Interviewer: The target is a DUF3019 domain-containing protein from Pseudoalteromonas: MCFRLALALIGTTVFPSASLAQQTTPPTHALLATPNTCVALRQGRTCYSDIELQWQVANDAAYCIREQTKQQPLHCWQGQRQGYIIVDFASPKAVRFELFPRASGETIADTEVRVQWVYTNGQKKRRWRLF

The starting antibody Fv, numbered sequentially along each chain, is: VH: QVQLVQSGAEVKKPGSSVKVSCKASGGSFSKRYVSWVRQAPGQGLEWMGRILPYLGLANYAQKFQGRVTITADKSTSTAYMELSSLRSEDTAVYYCARLKLRIDSGGSFYYLGVWGQGTAVTVSS VL: DIQMTQSPSSLSASVGDRVTITCRASQSIDNDLSWYQQKPGKAPKLLIYAASTLQSGVPSRFSGSGSGTDFTLTITSLQPEDFATYYCQQYYNEPWTFGQGTKVEIK

A model of the two together, with the target as the first chain:
């Protein structure tokens, strides 16, 4: 039916400035960590942060989020196309999170929380002072 | 920093219902799980279920399915547990606890990190 | 449901003693196990998660070990404040279940 194609074309008239996110189809699946960086005092130290994991999914199927190295998912849901959960991050190194449909188990989006240090090789980094 | 404050003790008759409240102060309420655990006098701990308030969706232990309802009110940062068709064996202290979803280099782990003070519920025969 | 069986149900020990409490799962739970301490009239307090990871602020005399089905909580030098009941808890599958508890009495 031609009418549904016409509605899609109208949507493109609203997106002159957003050449990437709006000119491409909106991401049907997304996982975002906020913050995506945890800052520790010294290299090798455990970094502690509350991390908000935000998801978007295309349909009302069942989905899960897992930490990359763990088989059991940390959060699963169904029928919610977007949402949030807070996790308590405590790692000396970067951690990757994966979004996957429960049915397939195949990763469809991911995000990483990185760990950075104020002091590397005994020298202080200036980045933490911008806060 | 996060505190959970529960409603006061209650005495109930068999066949009635009880609704226990759990008010959170500090931290984010809606984006973290709240669990309910009970403890009968002189007995161990029994997990009843949990809710993620942002979604309003609860999961229940099968033993309580059909008798327990766990809800949350985001505007007041309050979770609720309602247990119906009360029996004498439902006499217990009822705890709410905030589930911590810990992520470290070894993976993801759950634990009940912050507990309410408990609510004594007595079901008199 | 995964059943958690603690041993012993109670014990008496002297200050300075090494105390060992065991917890057995009815199926493998990898390392998805926590230990809690509960004193009379108080809510439980987390000691250990992930079988062996000590919670911040918990004295180093507490330690946990094990994986799969067999787990151990050890107190290497029992103190008067360690008089309490101890619970293991699995979080591998819902419903999350607790052991029946081990009461430690100081004598």
């Amino acid at each position: 039916m031609c009418f549904r194609l016409a509605l899609a074309l109208i949507g493109t008239t609203v997106f002159p400035s957003a050449s990437l996110a709006q000119q491409t189809t909106p991401p049907t699946h997304a996982l975002l960590a906020t913050p995506n960086t945890c800052v520790a005092l010294r290299q090798g130290r455990t970094c502690y942060s509350d991390i908000e994991l935000q998801w978007q999914v295309a349909n009302d199927a069942a989905y899960c989020i897992r930490e990359q190295t763990k088989q059991q998912p940390l959060h699963c849901w169904q029928g919610q196309r977007q949402g949030y959960i807070i996790v308590d991050f405590a790692s000396p190194k970067a951690v990757r999170f994966e979004l996957f449909p429960r049915a397939s188990g195949e990763t469809i989006a991911d995000t990483e929380v990185r760990v950075q240090w104020v002091y590397t090789n005994g020298q202080k980094k200036r980045r933490w002072r911008l806060f | 920093q996060v505190q959970l404050v529960q409603s006061g003790a209650e005495v109930k008759k068999p066949g009635s219902s009880v609704k226990v409240s759990c008010k959170a102060s500090g931290g984010s309420f809606s984006k973290r799980y709240v669990s309910w655990v009970r403890q009968a006098p002189g007995q161990g701990l029994e997990w009843m279920g949990r809710i993620l308030p942002y979604l309003g969706l609860a999961n229940y232990a099968q033993k309580f399915q059909g008798r327990v309802t766990i809800t949350a009110d985001k505007s007041t940062s309050t979770a609720y547990m309602e247990l119906s068709s009360l029996r004498s064996e439902d006499t217990a202290v009822y705890y709410c606890a905030r589930l911590k979803l810990r992520i470290d280099s070894g993976g993801s782990f759950y634990y009940l990190g912050v507990w309410g003070q408990g609510t004594a519920v007595t079901v008199s025969s | 449901d995964i059943q958690m069986t603690q041993s012993p149900s109670s014990l008496s020990a002297s200050v300075g003693d090494r105390v060992t409490i065991t917890c057995r799962a009815s199926q493998s739970i990898d390392n998805d196990l926590s230990w809690y301490q509960q004193k009379p009239g108080k809510a439980p307090k987390l000691l250990i998660y992930a079988a062996s990871t000590l919670q911040s602020g918990v004295p180093s005399r507490f330690s946990g070990s094990g994986s799969g089905t067999d787990f151990t909580l050890t107190i290497t030098s029992l103190q008067p404040e360690d008089f309490a009941t101890y619970y293991c808890q699995q979080y591998y599958n819902e419903p999350w279940t607790f052991g029946q508890g081990t009461k430690v009495e100081i004598k």

Designer: All structures and binding effects here are computed predictions, not measurements.

Interviewer: Would mutating heavy-chain arginine 102 to asparagine leave binding unaffected?

Designer: No, predicted binding drops sharply. Arg102 rests against target Asp88 and Ala90, and a short, neutral side chain may lack the reach or charge that suits this spot. The variant has no reliable pose to confirm that.

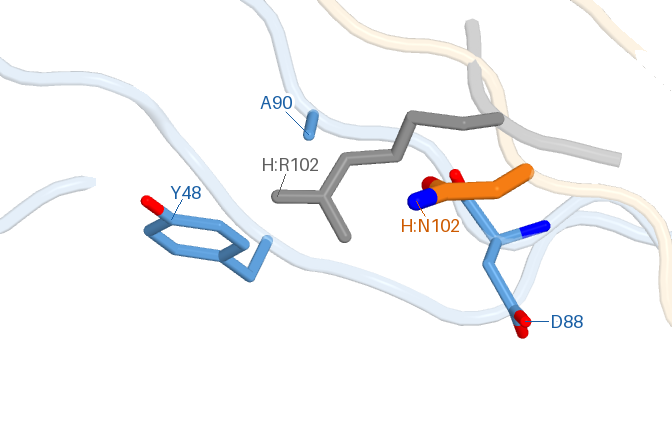
Heavy-chain arginine 102 to asparagine near target Asp88 and Ala90, with the old side chain gray, the new one orange and target residues blue. Only one of the repeated predictions is pictured each time, with dashes for its possible hydrogen bonds; a bond that most other predictions lack is treated as absent in the text.

Interviewer: What's the verdict on heavy-chain serine 108 to phenylalanine?

Designer: Unfavorable: weaker binding is predicted. Ser108 lies against target Leu74 and makes a backbone hydrogen bond with target Lys70. A bulky ring may not fit there, though its placement is uncertain.

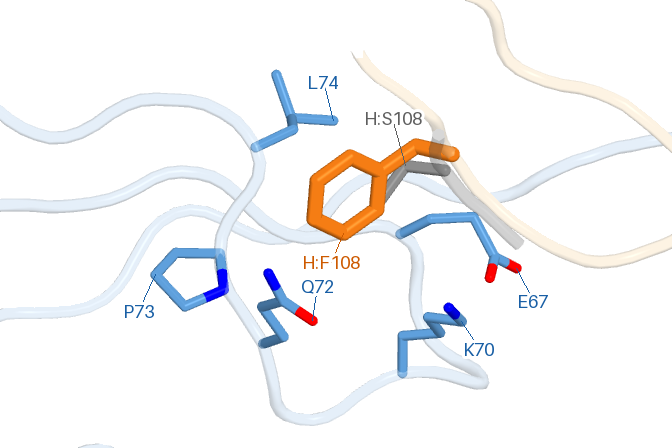
Heavy-chain serine 108 to phenylalanine, with target Glu67, Lys70 and Leu74.

Interviewer: Does changing light-chain aspartate 32 to threonine cost affinity?

Designer: Yes, predicted affinity falls. Asp32 forms a salt bridge with target Lys70, which uncharged threonine cannot do. That is a plausible cause, but the new contacts cannot be assigned with confidence.

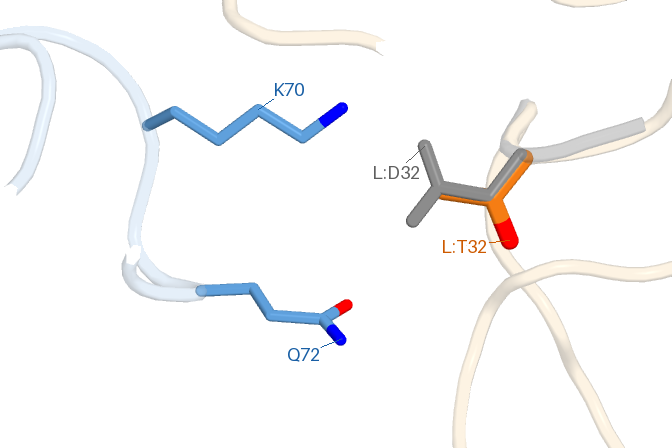
Light-chain aspartate 32 to threonine, overlaid on the parent's pose, with target Lys70 and Gln72.

Interviewer: Could you say whether light-chain aspartate 32 to asparagine is favorable?

Designer: It is predicted to be unfavorable. Asparagine keeps roughly the same shape without the charge, which suggests that attraction to target Lys70 matters. Again, the pose is too uncertain to read.

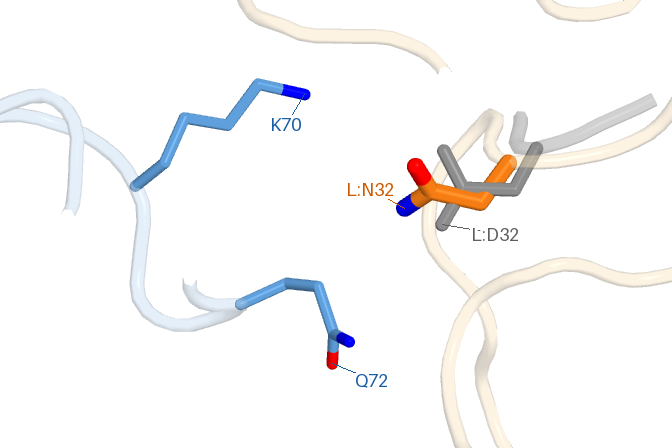
Light-chain aspartate 32 to asparagine, with target Lys70 and Gln72.

Interviewer: Is heavy-chain leucine 101 to isoleucine worth making?

Designer: Probably, yes: a large gain in binding is predicted. Leucine contacts target Leu74 and Val87, whereas isoleucine nestles against target Ile85 and Val87. Backbone pairing with target Asp88 persists, with added hydrogen bonding to that residue. Isoleucine branches close to the backbone and favors extended strands, so it may suit a segment running alongside a target strand. This variant becomes the parent sequence.

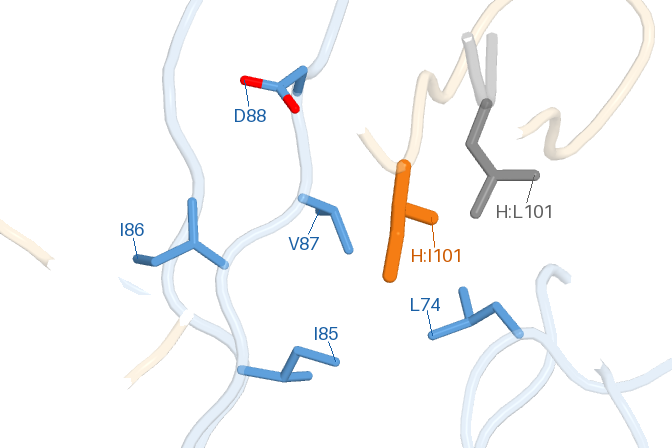
Heavy-chain leucine 101 to isoleucine, with target Leu74, Ile85, Val87 and Asp88.

Interviewer: How would you categorize heavy-chain lysine 100 to arginine: affinity-enhancing, reducing or neutral?

Designer: Strongly affinity-reducing, as modelled. Lysine leans on target Asp88, and arginine forms a salt bridge with it. Some contacts appear elsewhere, but heavy-chain Ile101 loses its packing against target Ile85, as does heavy-chain Lys31 against target Glu52. The larger charged group may disturb the surrounding fit.

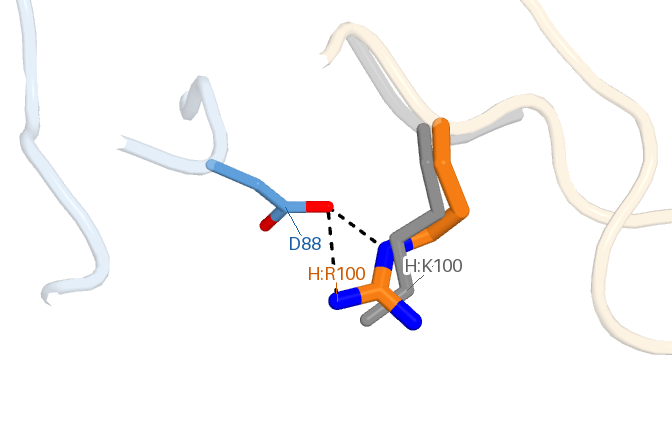
Heavy-chain lysine 100 to arginine, with target Asp88.

Interviewer: Is it true that heavy-chain lysine 31 to phenylalanine leaves binding unchanged?

Designer: No, binding is expected to drop. The ring still touches target Tyr84 and Ile86, and the backbone hydrogen bond to Ile86 survives, but the salt bridge with target Glu52 disappears. Heavy-chain Tyr54 also loses contact with target Tyr84. New contacts elsewhere apparently do not compensate.

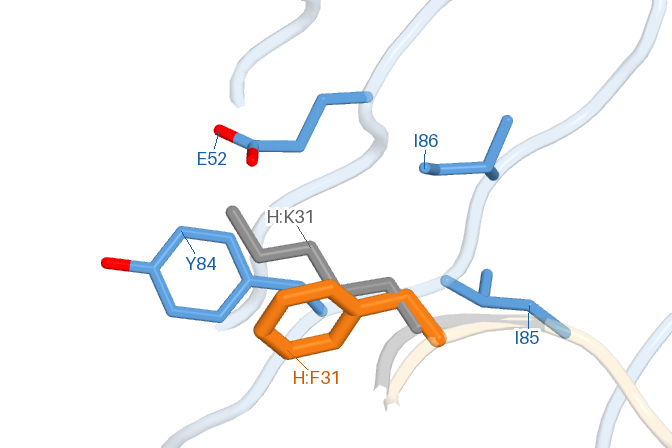
Heavy-chain lysine 31 to phenylalanine, with target Glu52, Tyr84 and Ile86.

Interviewer: What's the verdict on the trial of light-chain aspartate 32 to glutamate?

Designer: Unfavorable, with weaker predicted binding. In the current parent sequence, aspartate forms salt bridges with target Arg4 and Lys70, while glutamate only grazes target Gln72. Heavy-chain Ser108 also lets go of target Lys70 and Leu74, bonding to target Glu67 instead. Taken with threonine and asparagine, this suggests the position needs both negative charge and short reach.

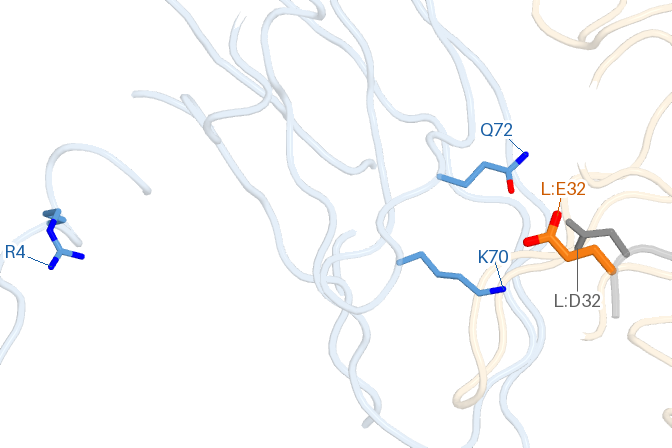
Light-chain aspartate 32 to glutamate, with target Arg4, Lys70 and Gln72.

Interviewer: Does the heavy-chain phenylalanine 109 to glutamate variant lose affinity?

Designer: Yes, a large loss is predicted. Phenylalanine only brushes target Lys70, and glutamate gains a salt bridge to it. However, heavy-chain Ser108 loses its contacts with target Lys70 and Leu74, and heavy-chain Lys100 no longer rests on target Asp88. The ring may help shape its own loop, a role the new salt bridge would not replace.

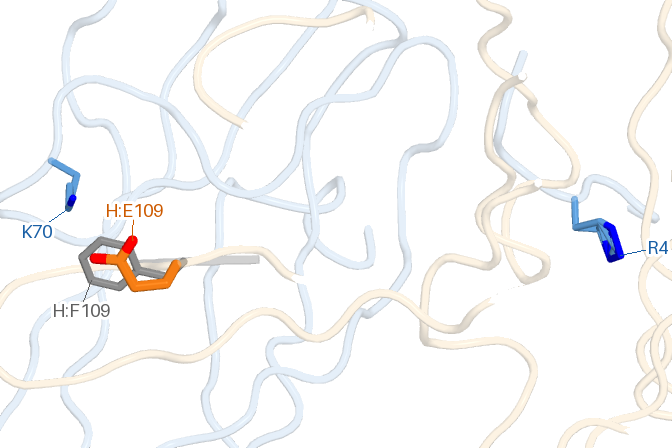
Heavy-chain phenylalanine 109 to glutamate, with target Arg4 and Lys70.

Interviewer: Is heavy-chain serine 108 to aspartate a favorable mutation?

Designer: No, it is predicted to be very unfavorable. Serine's contacts with target Lys70 and Leu74 give way to a negative charge near target Glu67, which probably repels it. Other losses include the salt bridge from light-chain Asp32 to target Lys70 and the packing of heavy-chain Tyr110 against target Leu74. Together with the phenylalanine trial here, this points to a small, neutral residue.

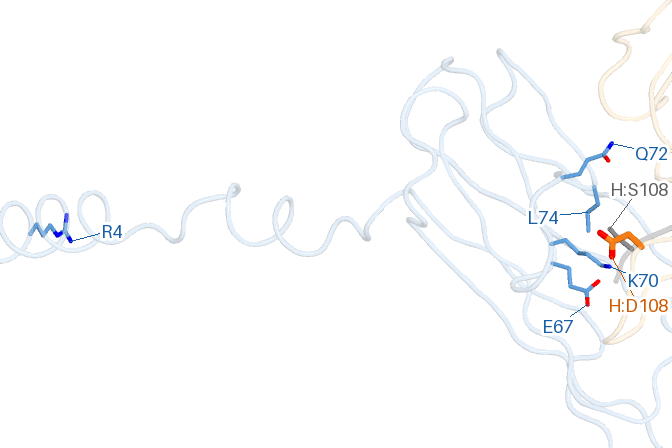
Heavy-chain serine 108 to aspartate, with target Glu67, Lys70 and Leu74.

Interviewer: What about heavy-chain glycine 107 to proline? Worth it?

Designer: Probably not; binding is predicted to fall steeply. Glycine only skims target Glu67 and Thr69, and the variant has no dependable pose, so contacts do not explain the result. The loop may need a backbone shape that glycine allows and proline forbids.

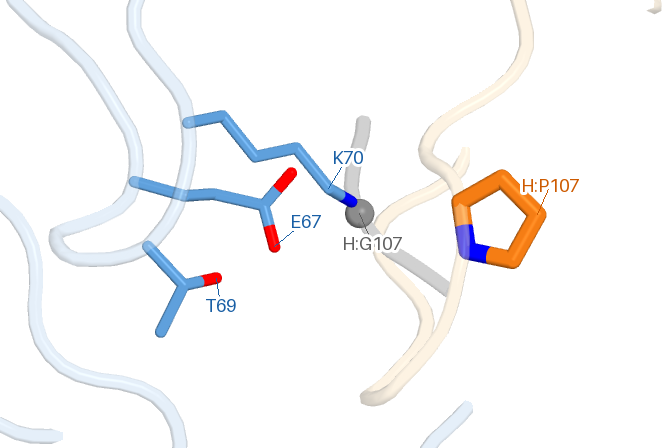
Heavy-chain glycine 107 to proline, with target Glu67, Thr69 and Lys70.

Interviewer: Which affinity category fits heavy-chain arginine 102 to aspartate?

Designer: Affinity-reducing, by a wide predicted margin. Arginine lies against target Asp88 and Ala90, so aspartate could bring like charges together, though its position is unresolved. Since neutral asparagine also fares badly, losing arginine's length or positive charge may be the shared cause.

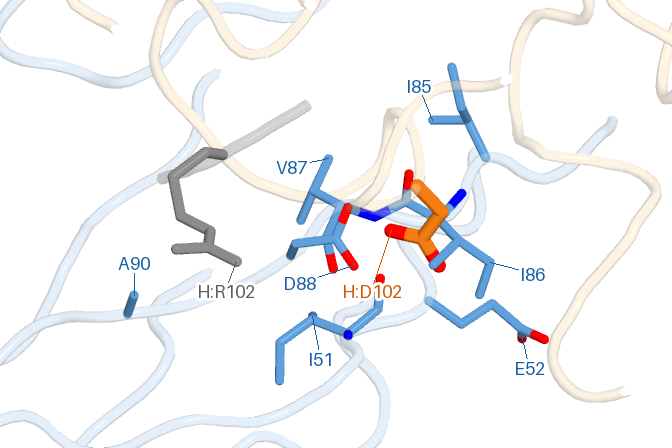
Heavy-chain arginine 102 to aspartate, overlaid on the parent's pose, with target Val87, Asp88 and Ala90.

Interviewer: Would heavy-chain tyrosine 33 to isoleucine leave binding as it is?

Designer: No, computed binding is much weaker. Both side chains touch target Ile85, but only tyrosine hydrogen-bonds to target His75. Hydrophobic contact alone seems insufficient without the ring and the hydroxyl it positions.

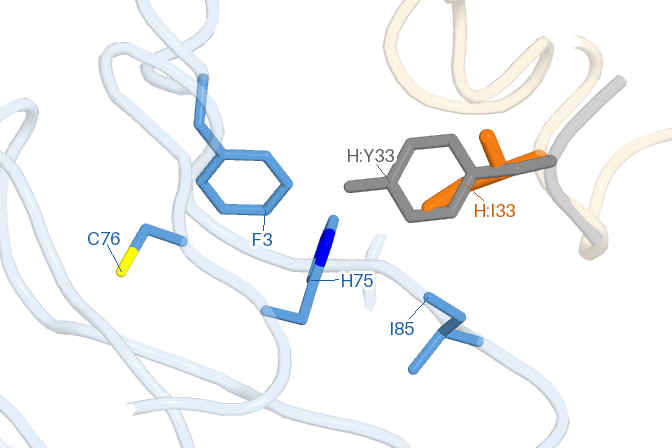
Heavy-chain tyrosine 33 to isoleucine, with target His75 and Ile85.

Interviewer: What's the verdict on heavy-chain leucine 55 to aspartate?

Designer: Favorable: stronger binding is predicted. Leucine sits against target Trp55 and Gln80, while aspartate keeps only the Gln80 contact. A polar side chain may suit that loop glutamine, but the contacts do not really explain the gain. The mutation joins the parent sequence.

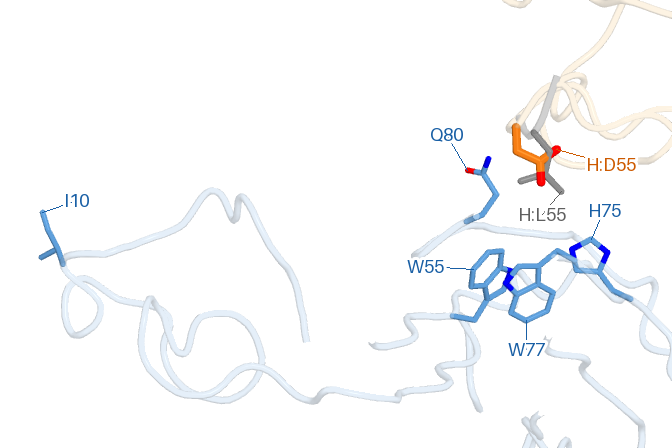
Heavy-chain leucine 55 to aspartate, with target Trp55 and Gln80.

Interviewer: Which design is best overall?

Designer: The one combining heavy-chain leucine 101 to isoleucine and leucine 55 to aspartate. It is predicted to bind far better than the starting design, with a confidently modelled interface. Its sequence is: VH: QVQLVQSGAEVKKPGSSVKVSCKASGGSFSKRYVSWVRQAPGQGLEWMGRILPYDGLANYAQKFQGRVTITADKSTSTAYMELSSLRSEDTAVYYCARLKIRIDSGGSFYYLGVWGQGTAVTVSS VL: DIQMTQSPSSLSASVGDRVTITCRASQSIDNDLSWYQQKPGKAPKLLIYAASTLQSGVPSRFSGSGSGTDFTLTITSLQPEDFATYYCQQYYNEPWTFGQGTKVEIK

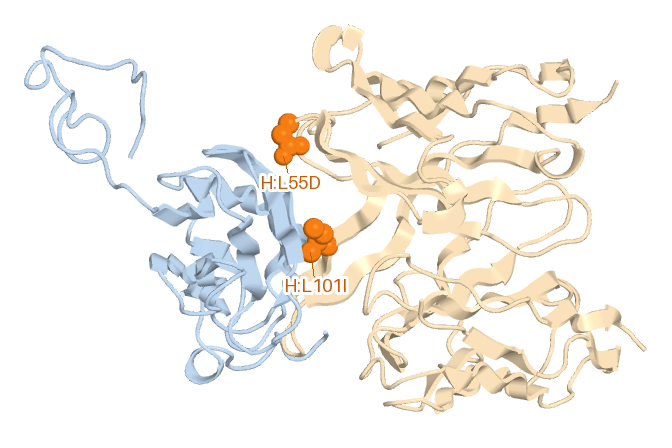
The whole final complex, with the target pale blue, the binder pale orange and the mutated heavy-chain Asp55 and Ile101 side chains as orange spheres.

Interviewer: What does this target want from a binder?

Designer: The predictions favor backbone pairing along a target strand: heavy-chain Lys31 with target Ile86, heavy-chain Ile101 with target Asp88, and heavy-chain Ile103 with target Asp88 and Ala90. Those branched, hydrophobic isoleucines also cover target Ile85, Val87, Phe89, Val95 and Phe97.

Around that core, they favor well-placed opposite charges: heavy-chain Lys31 facing target Glu52, heavy-chain Arg32 facing target Asp50 and Asp88, and the short light-chain Asp32 facing target Lys70. The heavy chain does best with a hydrogen-bonding tyrosine at 33, aspartate over leucine at 55, lysine at 100, arginine at 102, glycine at 107, a small neutral serine at 108 and phenylalanine at 109.

They disfavor bulk or negative charge at heavy-chain 108, proline just before it, and salt bridges gained at the expense of neighboring packing. Even swaps that preserve charge can weaken predicted binding, so side-chain length and shape deserve equal care.